# Designing a minibinder for a Rotaria Apple domain-containing protein

The target is an Apple domain-containing protein from unclassified Rotaria, possibly just one of its domains.

Target sequence: MMMLLMVDSEFQYLNLSSQPLATNTVTNIRQCQMMCVIQEQCRTINFHESTNQCELFADTPGNGGVISTRFGTKAMVTIDGTRIPAG

Starting binder sequence: DKLKISFDPDSGIYVLQSKSDSNRKYAVGFDPEGGRYLLLVIDVNEDGTPKSLRAVYEISLDTFERIFELLQNDNDEELEAVLEELEAQQ

Predicted starting complex, target first:
């Protein structure tokens, strides 16, 4: 699974009632990325540097959500077609 | 056939889940920011989705190589013993 790192960026659902797959406290973006790799549905993450919060999302920008500018947050987004089921 | 093991070549992360213990997953990978190997222990829901991050261990190259060998041999009992030993040392 190849992911694009986006500095000072945040993934947000267009539908405000949509929820992340999981939210966890981690100490850096690598741990957040590792949490995403273990979750088969994960396609996008936000890492909030001020709170050490890692958010996992099943969707990518342009498919239910958008990337917005957010100082102090990093997003990683799956590059289309690079996350496939094992096998 | 005690472990489900997957490797993500783009990120270099190994993911392990015991078929006999549905409460836990592990992730092993190198952290270039810290210049060290990491082991994440993750509590999971019954459907296999992450529930919470239980522990993060910074592991030595020797410990990573031991874990890698155990992964290749599908030896989850000895892998669990290694993880328990790490927890006791830290």
């Amino acid at each position: 699974m190849m992911m694009l790192l986006m500095v000072d960026s945040e993934f947000q659902y267009l539908n405000l009632s949509s929820q992340p797959l999981a939210t966890n406290t981690v100490t850096n973006i690598r741990q957040c990325q590792m949490m995403c790799v273990i979750q088969e549905q994960c396609r996008t993450i936000n890492f909030h540097e001020s709170t050490n919060q890692c958010e996992l999302f099943a969707d990518t920008p342009g498919n239910g959500g958008v990337i917005s500018t957010r100082f102090g947050t990093k997003a990683m987004v799956t590059i289309d077609g690079t996350r496939i089921p094992a096998g | 056939d005690k472990l489900k093991i997957s490797f993500d070549p783009d990120s270099g992360i190994y993911v392990l889940q015991s078929k006999s213990d549905s409460n836990r997953k592990y992730a092993v990978g190198f952290d270039p920011e810290g210049g060290r190997y990491l082991l994440l222990v993750i509590d999971v829901n019954e459907d296999g989705t992450p529930k919470s991050l239980r522990a993060v261990y910074e592991i030595s190259l020797d410990t990573f190589e031991r874990i890698f060998e155990l992964l290749q041999n599908d030896n989850d009992e000895e892998l669990e013993a290694v993880l328990e030993e790490l927890e006791a040392q830290q």

All structures and binding outcomes here are computed predictions, and none comes from an experiment.

## Contacts around target residues 28 to 35

The first mutant carries V56L, and its predicted affinity decreases relative to the template, the best design so far. Binder Val56, in strand 5, rests against target Gln31, whereas the leucine version cannot be placed reliably on the target. The longer side chain may fit this spot poorly.

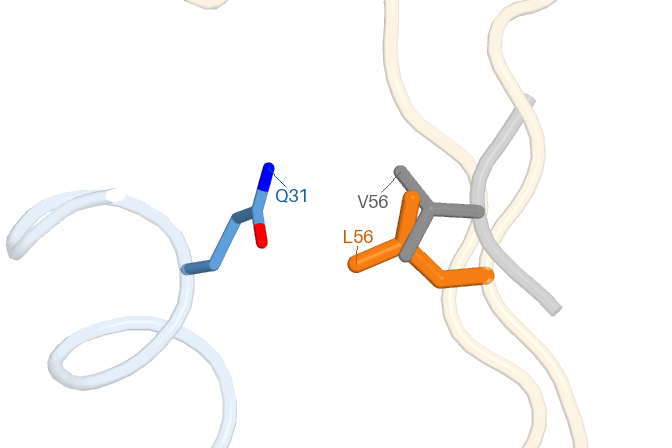
V56L beside target Gln31, with the old side chain in gray, the new one in orange and target residues in blue. The close-ups each come from a single predicted structure, whose polar contacts are dashed; some don't hold up in repeat predictions, and the text doesn't count them.

The pair S11A and E33L is disfavored by the calculation. In the template's loops, Ser11 makes a backbone hydrogen bond to target Arg30, and Glu33 grazes target Asn28. Both mutations remove polar groups, but the mutant's binding mode is uncertain and neither can be singled out.

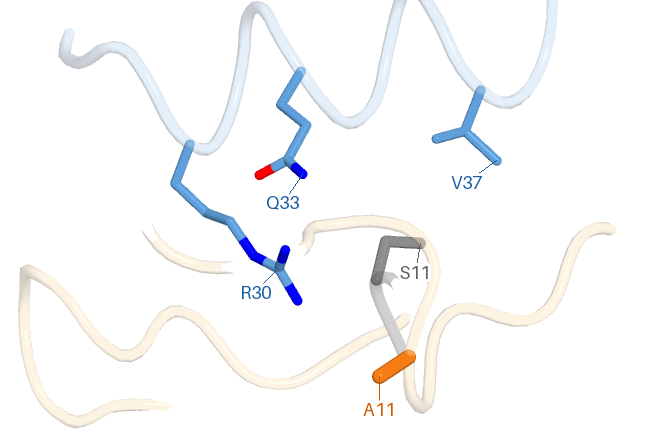
S11A, overlaid on the earlier pose, with target Arg30, Gln33 and Val37.

With E33D and L40S, the binder is predicted to bind more weakly, and no dependable complex emerges. Aspartate keeps the charge of binder Glu33, while serine removes much of Leu40, which lies against target Met34 and Met35 from strand 4. Lost hydrophobic contact is a plausible cause.

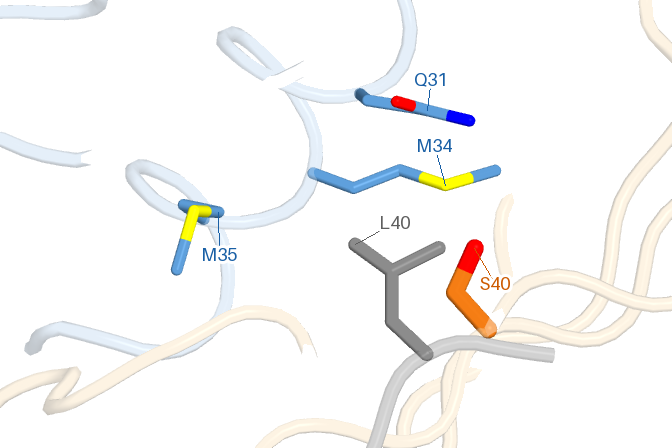
L40S with target Gln31, Met34 and Met35.

## The target's N-terminus and the binder's sheet

Combining D10Y and A27S increases predicted affinity greatly. Binder Asp10, in a loop, hydrogen-bonds to the backbone of target Met1 and touches Met1 and Met2. Tyrosine gives up that bond but meets both methionines and reaches target Thr82; its broad ring may suit these flexible, nonpolar partners.

In strand 3, Ala27 only skims target Met34 and Ile38, whereas Ser27 settles against Met34. Binder Ile13 also gains contact with target Gln33. Both mutations enter the template, with their separate contributions unknown.

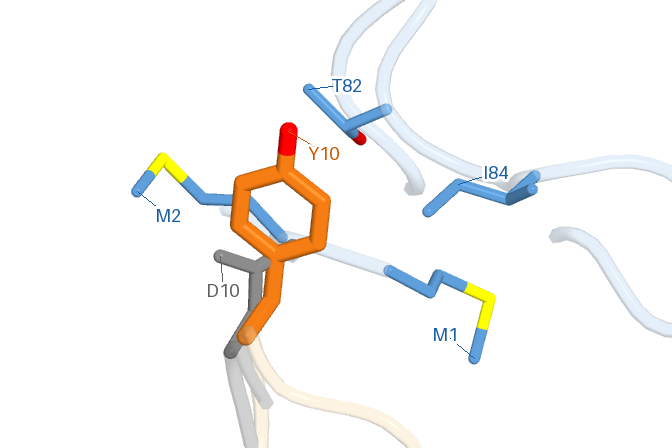
D10Y with target Met1, Met2, Thr82 and Ile84.

Predicted affinity decreases when S27A is paired with L38A. The restored binder Ala27 touches target Ile38 instead of Met34. In strand 4, Ala38 still meets Met34 but offers much less surface than leucine. Thinner cover over this methionine could explain the result, though either mutation may contribute.

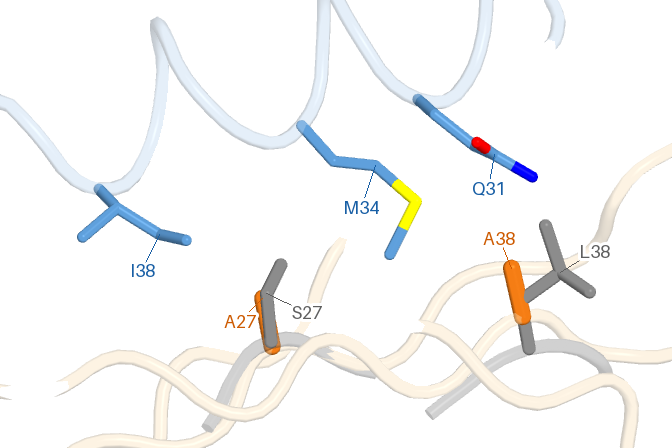
L38A and S27A with target Gln31, Met34 and Ile38.

The mutant carrying D8S, Y10M, L53K and V56A is strongly disfavored by the calculation. In the template, Asp8 hydrogen-bonds to the backbone of target Met1, Tyr10 covers the target's N-terminus, and Leu53 and Val56 meet target Met35 and Gln31. The mutations disturb these separate regions together, including placing a charge where leucine meets methionine. The resulting pose is too uncertain to apportion blame.

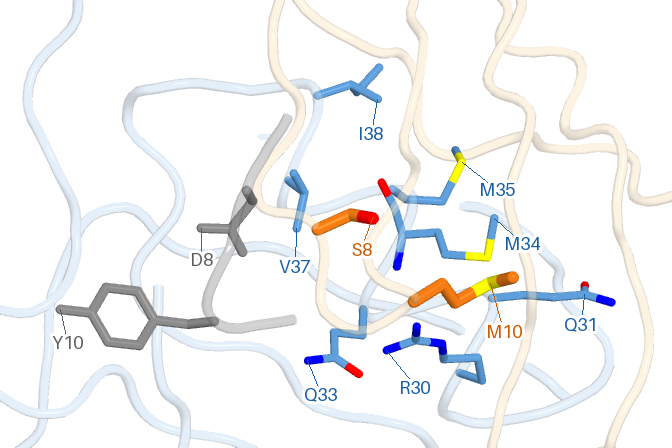
Y10M and D8S, overlaid on the earlier pose, with target Arg30, Gln31, Gln33, Met34, Met35, Val37 and Ile38.

V15P with L53Y is predicted to bind far more weakly, without a reliable binding mode. Binder Val15 contacts target Val37 and Ile38 from strand 2, where proline, lacking a backbone NH, could disrupt the sheet. Tyrosine may also be too bulky to replace binder Leu53 against target Met35.

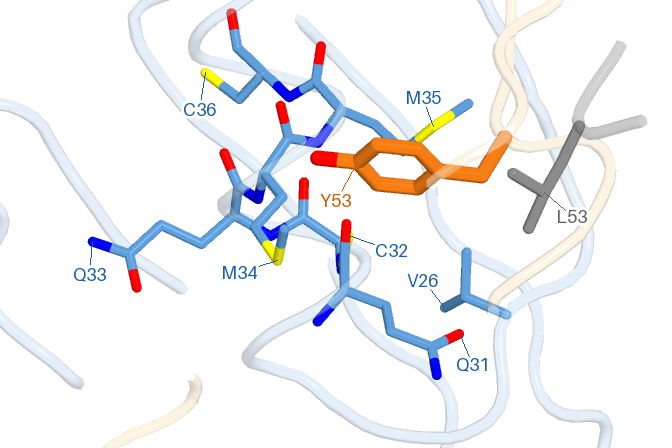
L53Y, overlaid on the earlier pose, with target Val26 and residues Gln31 through Cys36.

Together, I13E, K25V, V28Y and P50A decrease predicted affinity sharply and leave the complex poorly defined. Binder Ile13 normally nestles among target Arg30, Gln33, Met34 and Val37, a partly nonpolar site where glutamate may be costly. The other mutations remove binder Lys25's hydrogen bond to the target Ile38 backbone, enlarge Val28 at the fringe of target Met34, and trim Pro50, which touches target Ala22, Met35, Ile38, Gln39 and Leu56. Any of these could matter.

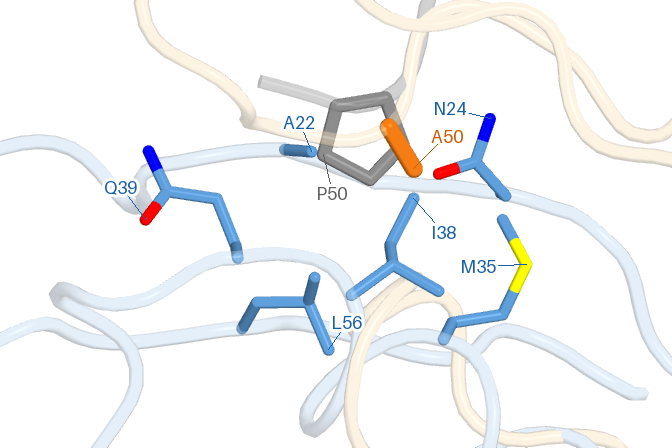
P50A, overlaid on the earlier pose, with target Ala22, Asn24, Met35, Ile38, Gln39 and Leu56.

## The loops and strands facing the target helix

S11T is favored by the calculation and joins the template. Binder Thr11 keeps the backbone hydrogen bond to target Arg30 and adds contact with target Gln33. Because this mutation stands alone, the gain belongs to it, probably through a methyl group that adds packing while the hydroxyl is retained.

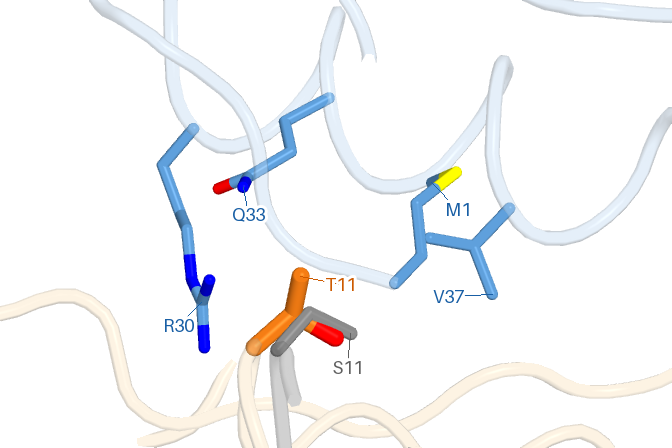
S11T with target Met1, Arg30, Gln33 and Val37.

With S6K, N23G, G29A and P50I, predicted affinity increases. Binder Ser6, in strand 1, has no persistent partner, but Lys6 forms a salt bridge with target Glu40 and touches Ala86. In strand 3, Gly29 only brushes target Arg30 and Met34, while Ala29 sets a methyl group against Met34.

Binder Pro50 meets target Ile38 and Gln39 in this template. Its replacement, Ile50, lies against Met35 and Ile38 and makes a backbone hydrogen bond to Gln39, perhaps helped by the NH that proline lacks. Binder loop position 23 has no lasting target contact with either residue. All four mutations are carried forward and share the credit.

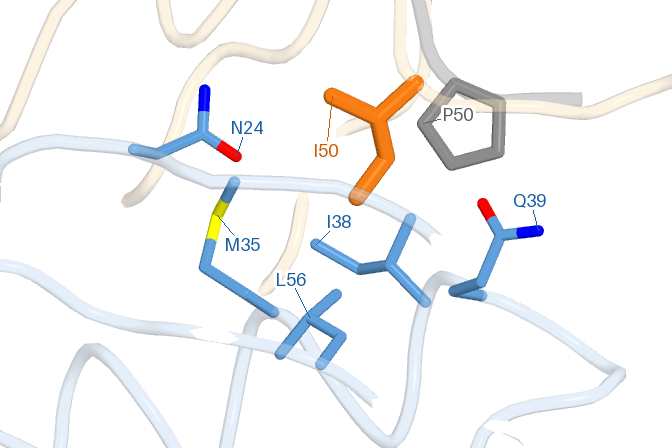
P50I with target Asn24, Met35, Ile38, Gln39 and Leu56.

The single mutant S27L is predicted to bind much more weakly. Binder Ser27 now touches target Ile38, and leucine reaches both Ile38 and Met34. Elsewhere, binder Thr11 gains target Val37, but Val15 loses it and Val56 loses target Gln31. The bulkier side chain seems to shift the two surfaces, so extra local contact comes at the expense of the wider fit.

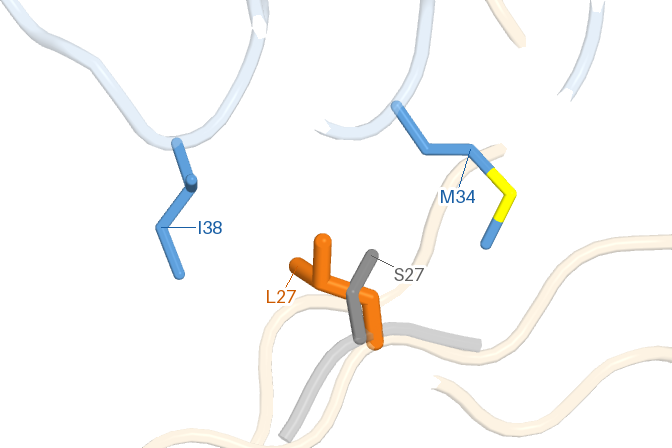
S27L with target Met34 and Ile38.

The calculation favors I42V with D62S, and both pass into the template. In strand 4, binder Ile42 touches target Met35 and Ile38, whereas valine retains only Ile38. Position 62, in the binder's first helix, makes no sustained target contact before or after. These contacts do not explain the gain.

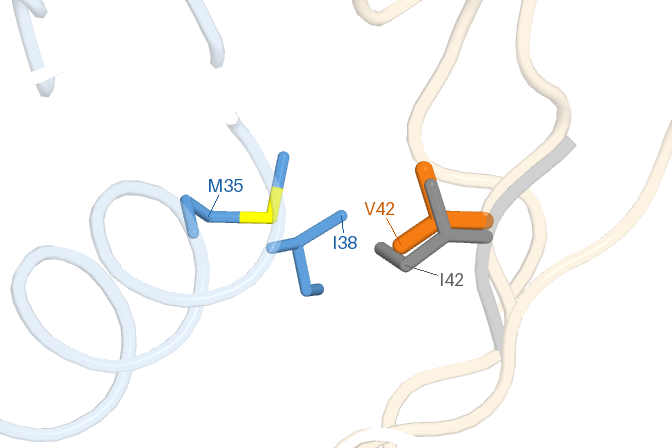
I42V with target Met35 and Ile38.

## The binding face and its periphery

Predicted affinity decreases steeply for K6H, F30E, L40Q and V42P, with no trustworthy pose. Histidine, mostly neutral, is a poor substitute in binder Lys6's salt bridge to target Glu40. Glutamate replaces the aromatic Phe30, which makes a backbone hydrogen bond to target Arg30. In binder strand 4, polar glutamine replaces the leucine facing target Met34 and Met35, and proline replaces the valine facing Ile38. Both the interface and the fold may suffer.

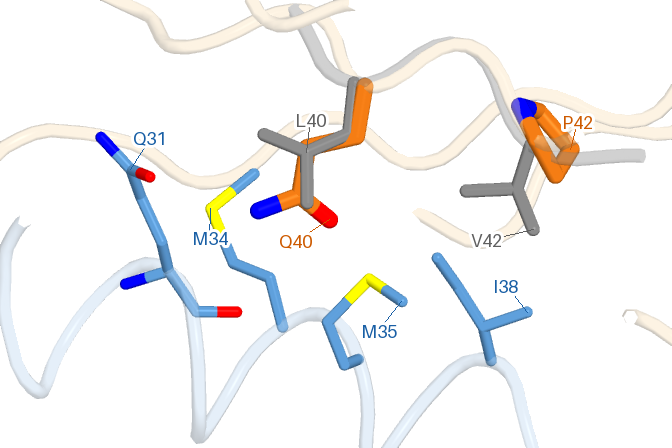
L40Q and V42P, overlaid on the earlier pose, with target Gln31, Met34, Met35 and Ile38.

D8E is strongly disfavored by the calculation. Binder Asp8, in strand 1, touches target Met1 and hydrogen-bonds to its backbone, while the glutamate mutant has no well-defined placement. The charge is unchanged, so the position probably depends on aspartate's exact reach. That also fits the earlier mutant containing the shorter, neutral serine.

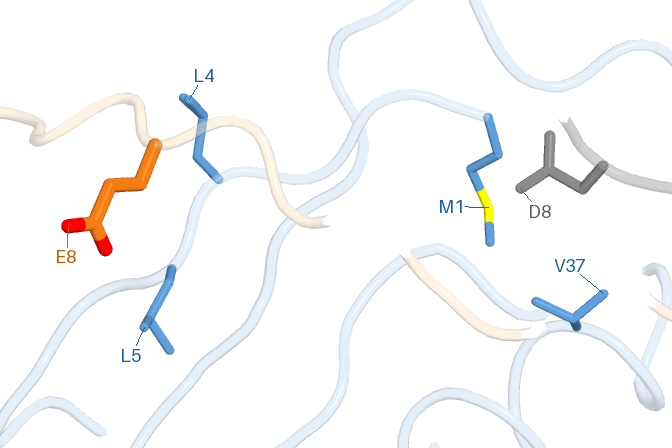
D8E, overlaid on the earlier pose, with target Met1, Leu4, Leu5 and Val37.

A mutant combining S27D, F30L, D31E and L53Y is predicted to bind far more weakly, and its orientation is uncertain. It puts a charge at binder position 27, beside target Ile38, and removes the ring of Phe30. It also lengthens binder Asp31, which hydrogen-bonds to target Asn28 and leans on Arg30. Tyrosine again replaces the leucine facing target Met35, although L53Y is never tested alone.

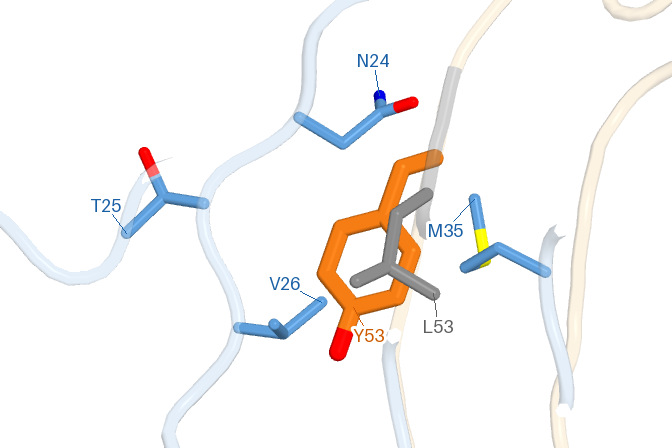
L53Y, overlaid on the earlier pose, with target Asn24, Thr25, Val26 and Met35.

D1S with E69S leaves predicted affinity essentially unchanged, and the template is kept. Neither the binder's first residue nor position 69 in its first helix holds a contact with the target, before or after, so these charges appear dispensable.

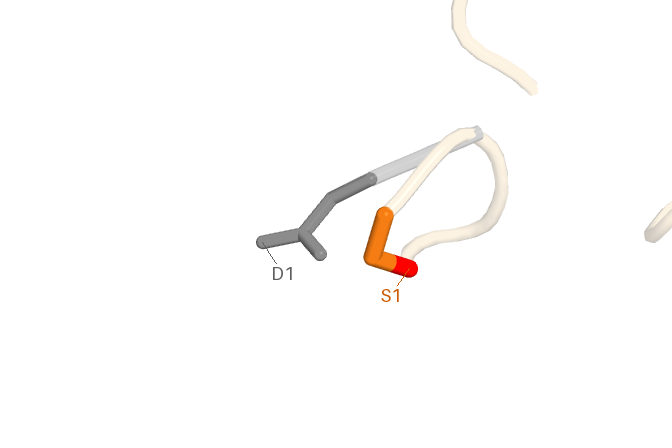
D1S, with no target residue close enough to be drawn.

## What the target asks of a binder

The best design carries S6K, D10Y, S11T, N23G, A27S, G29A, I42V, P50I and D62S. It is predicted to bind far more tightly than the starting design, with a confidently modelled interface.

Final binder sequence: DKLKIKFDPYTGIYVLQSKSDSGRKYSVAFDPEGGRYLLLVVDVNEDGTIKSLRAVYEISLSTFERIFELLQNDNDEELEAVLEELEAQQ

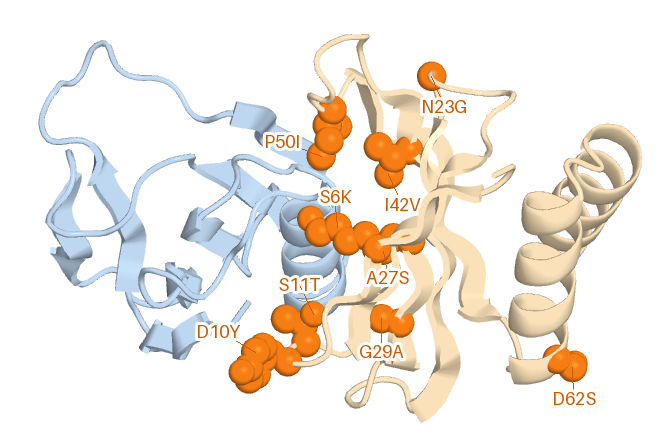
The final complex, with the target in pale blue, the binder in pale orange and side chains that differ from the start as orange spheres.

The predictions favor a largely aliphatic face over the target's helical Met34, Met35, Val37 and Ile38. Binder Ile13, Val15, Leu38, Leu40, Val42, Ile50 and Leu53 supply it, with small residues, Ser27 and Ala29, between them. Binder Val56 meets target Gln31, Lys25 lies against Ile38, and Thr49 and Ile50 engage Gln39.

Around this patch, the favored design places binder Asp8 at the backbone of target Met1, Tyr10 against Met1 and Met2, and Lys6 opposite Glu40. Binder Thr11 and Phe30 make backbone hydrogen bonds to target Arg30, threonine also reaches Gln33, and Asp31 pairs with Asn28.

The clearest changes to avoid, each disfavored alone, are lengthening binder Asp8 to glutamate and enlarging Ser27 or Val56 to leucine. Combined mutations suggest, less directly, avoiding proline in the strands, tyrosine at position 53, and charged or polar replacements for the large aliphatic residues. The calculations favor a close fit of size and reach over simply adding hydrophobic bulk.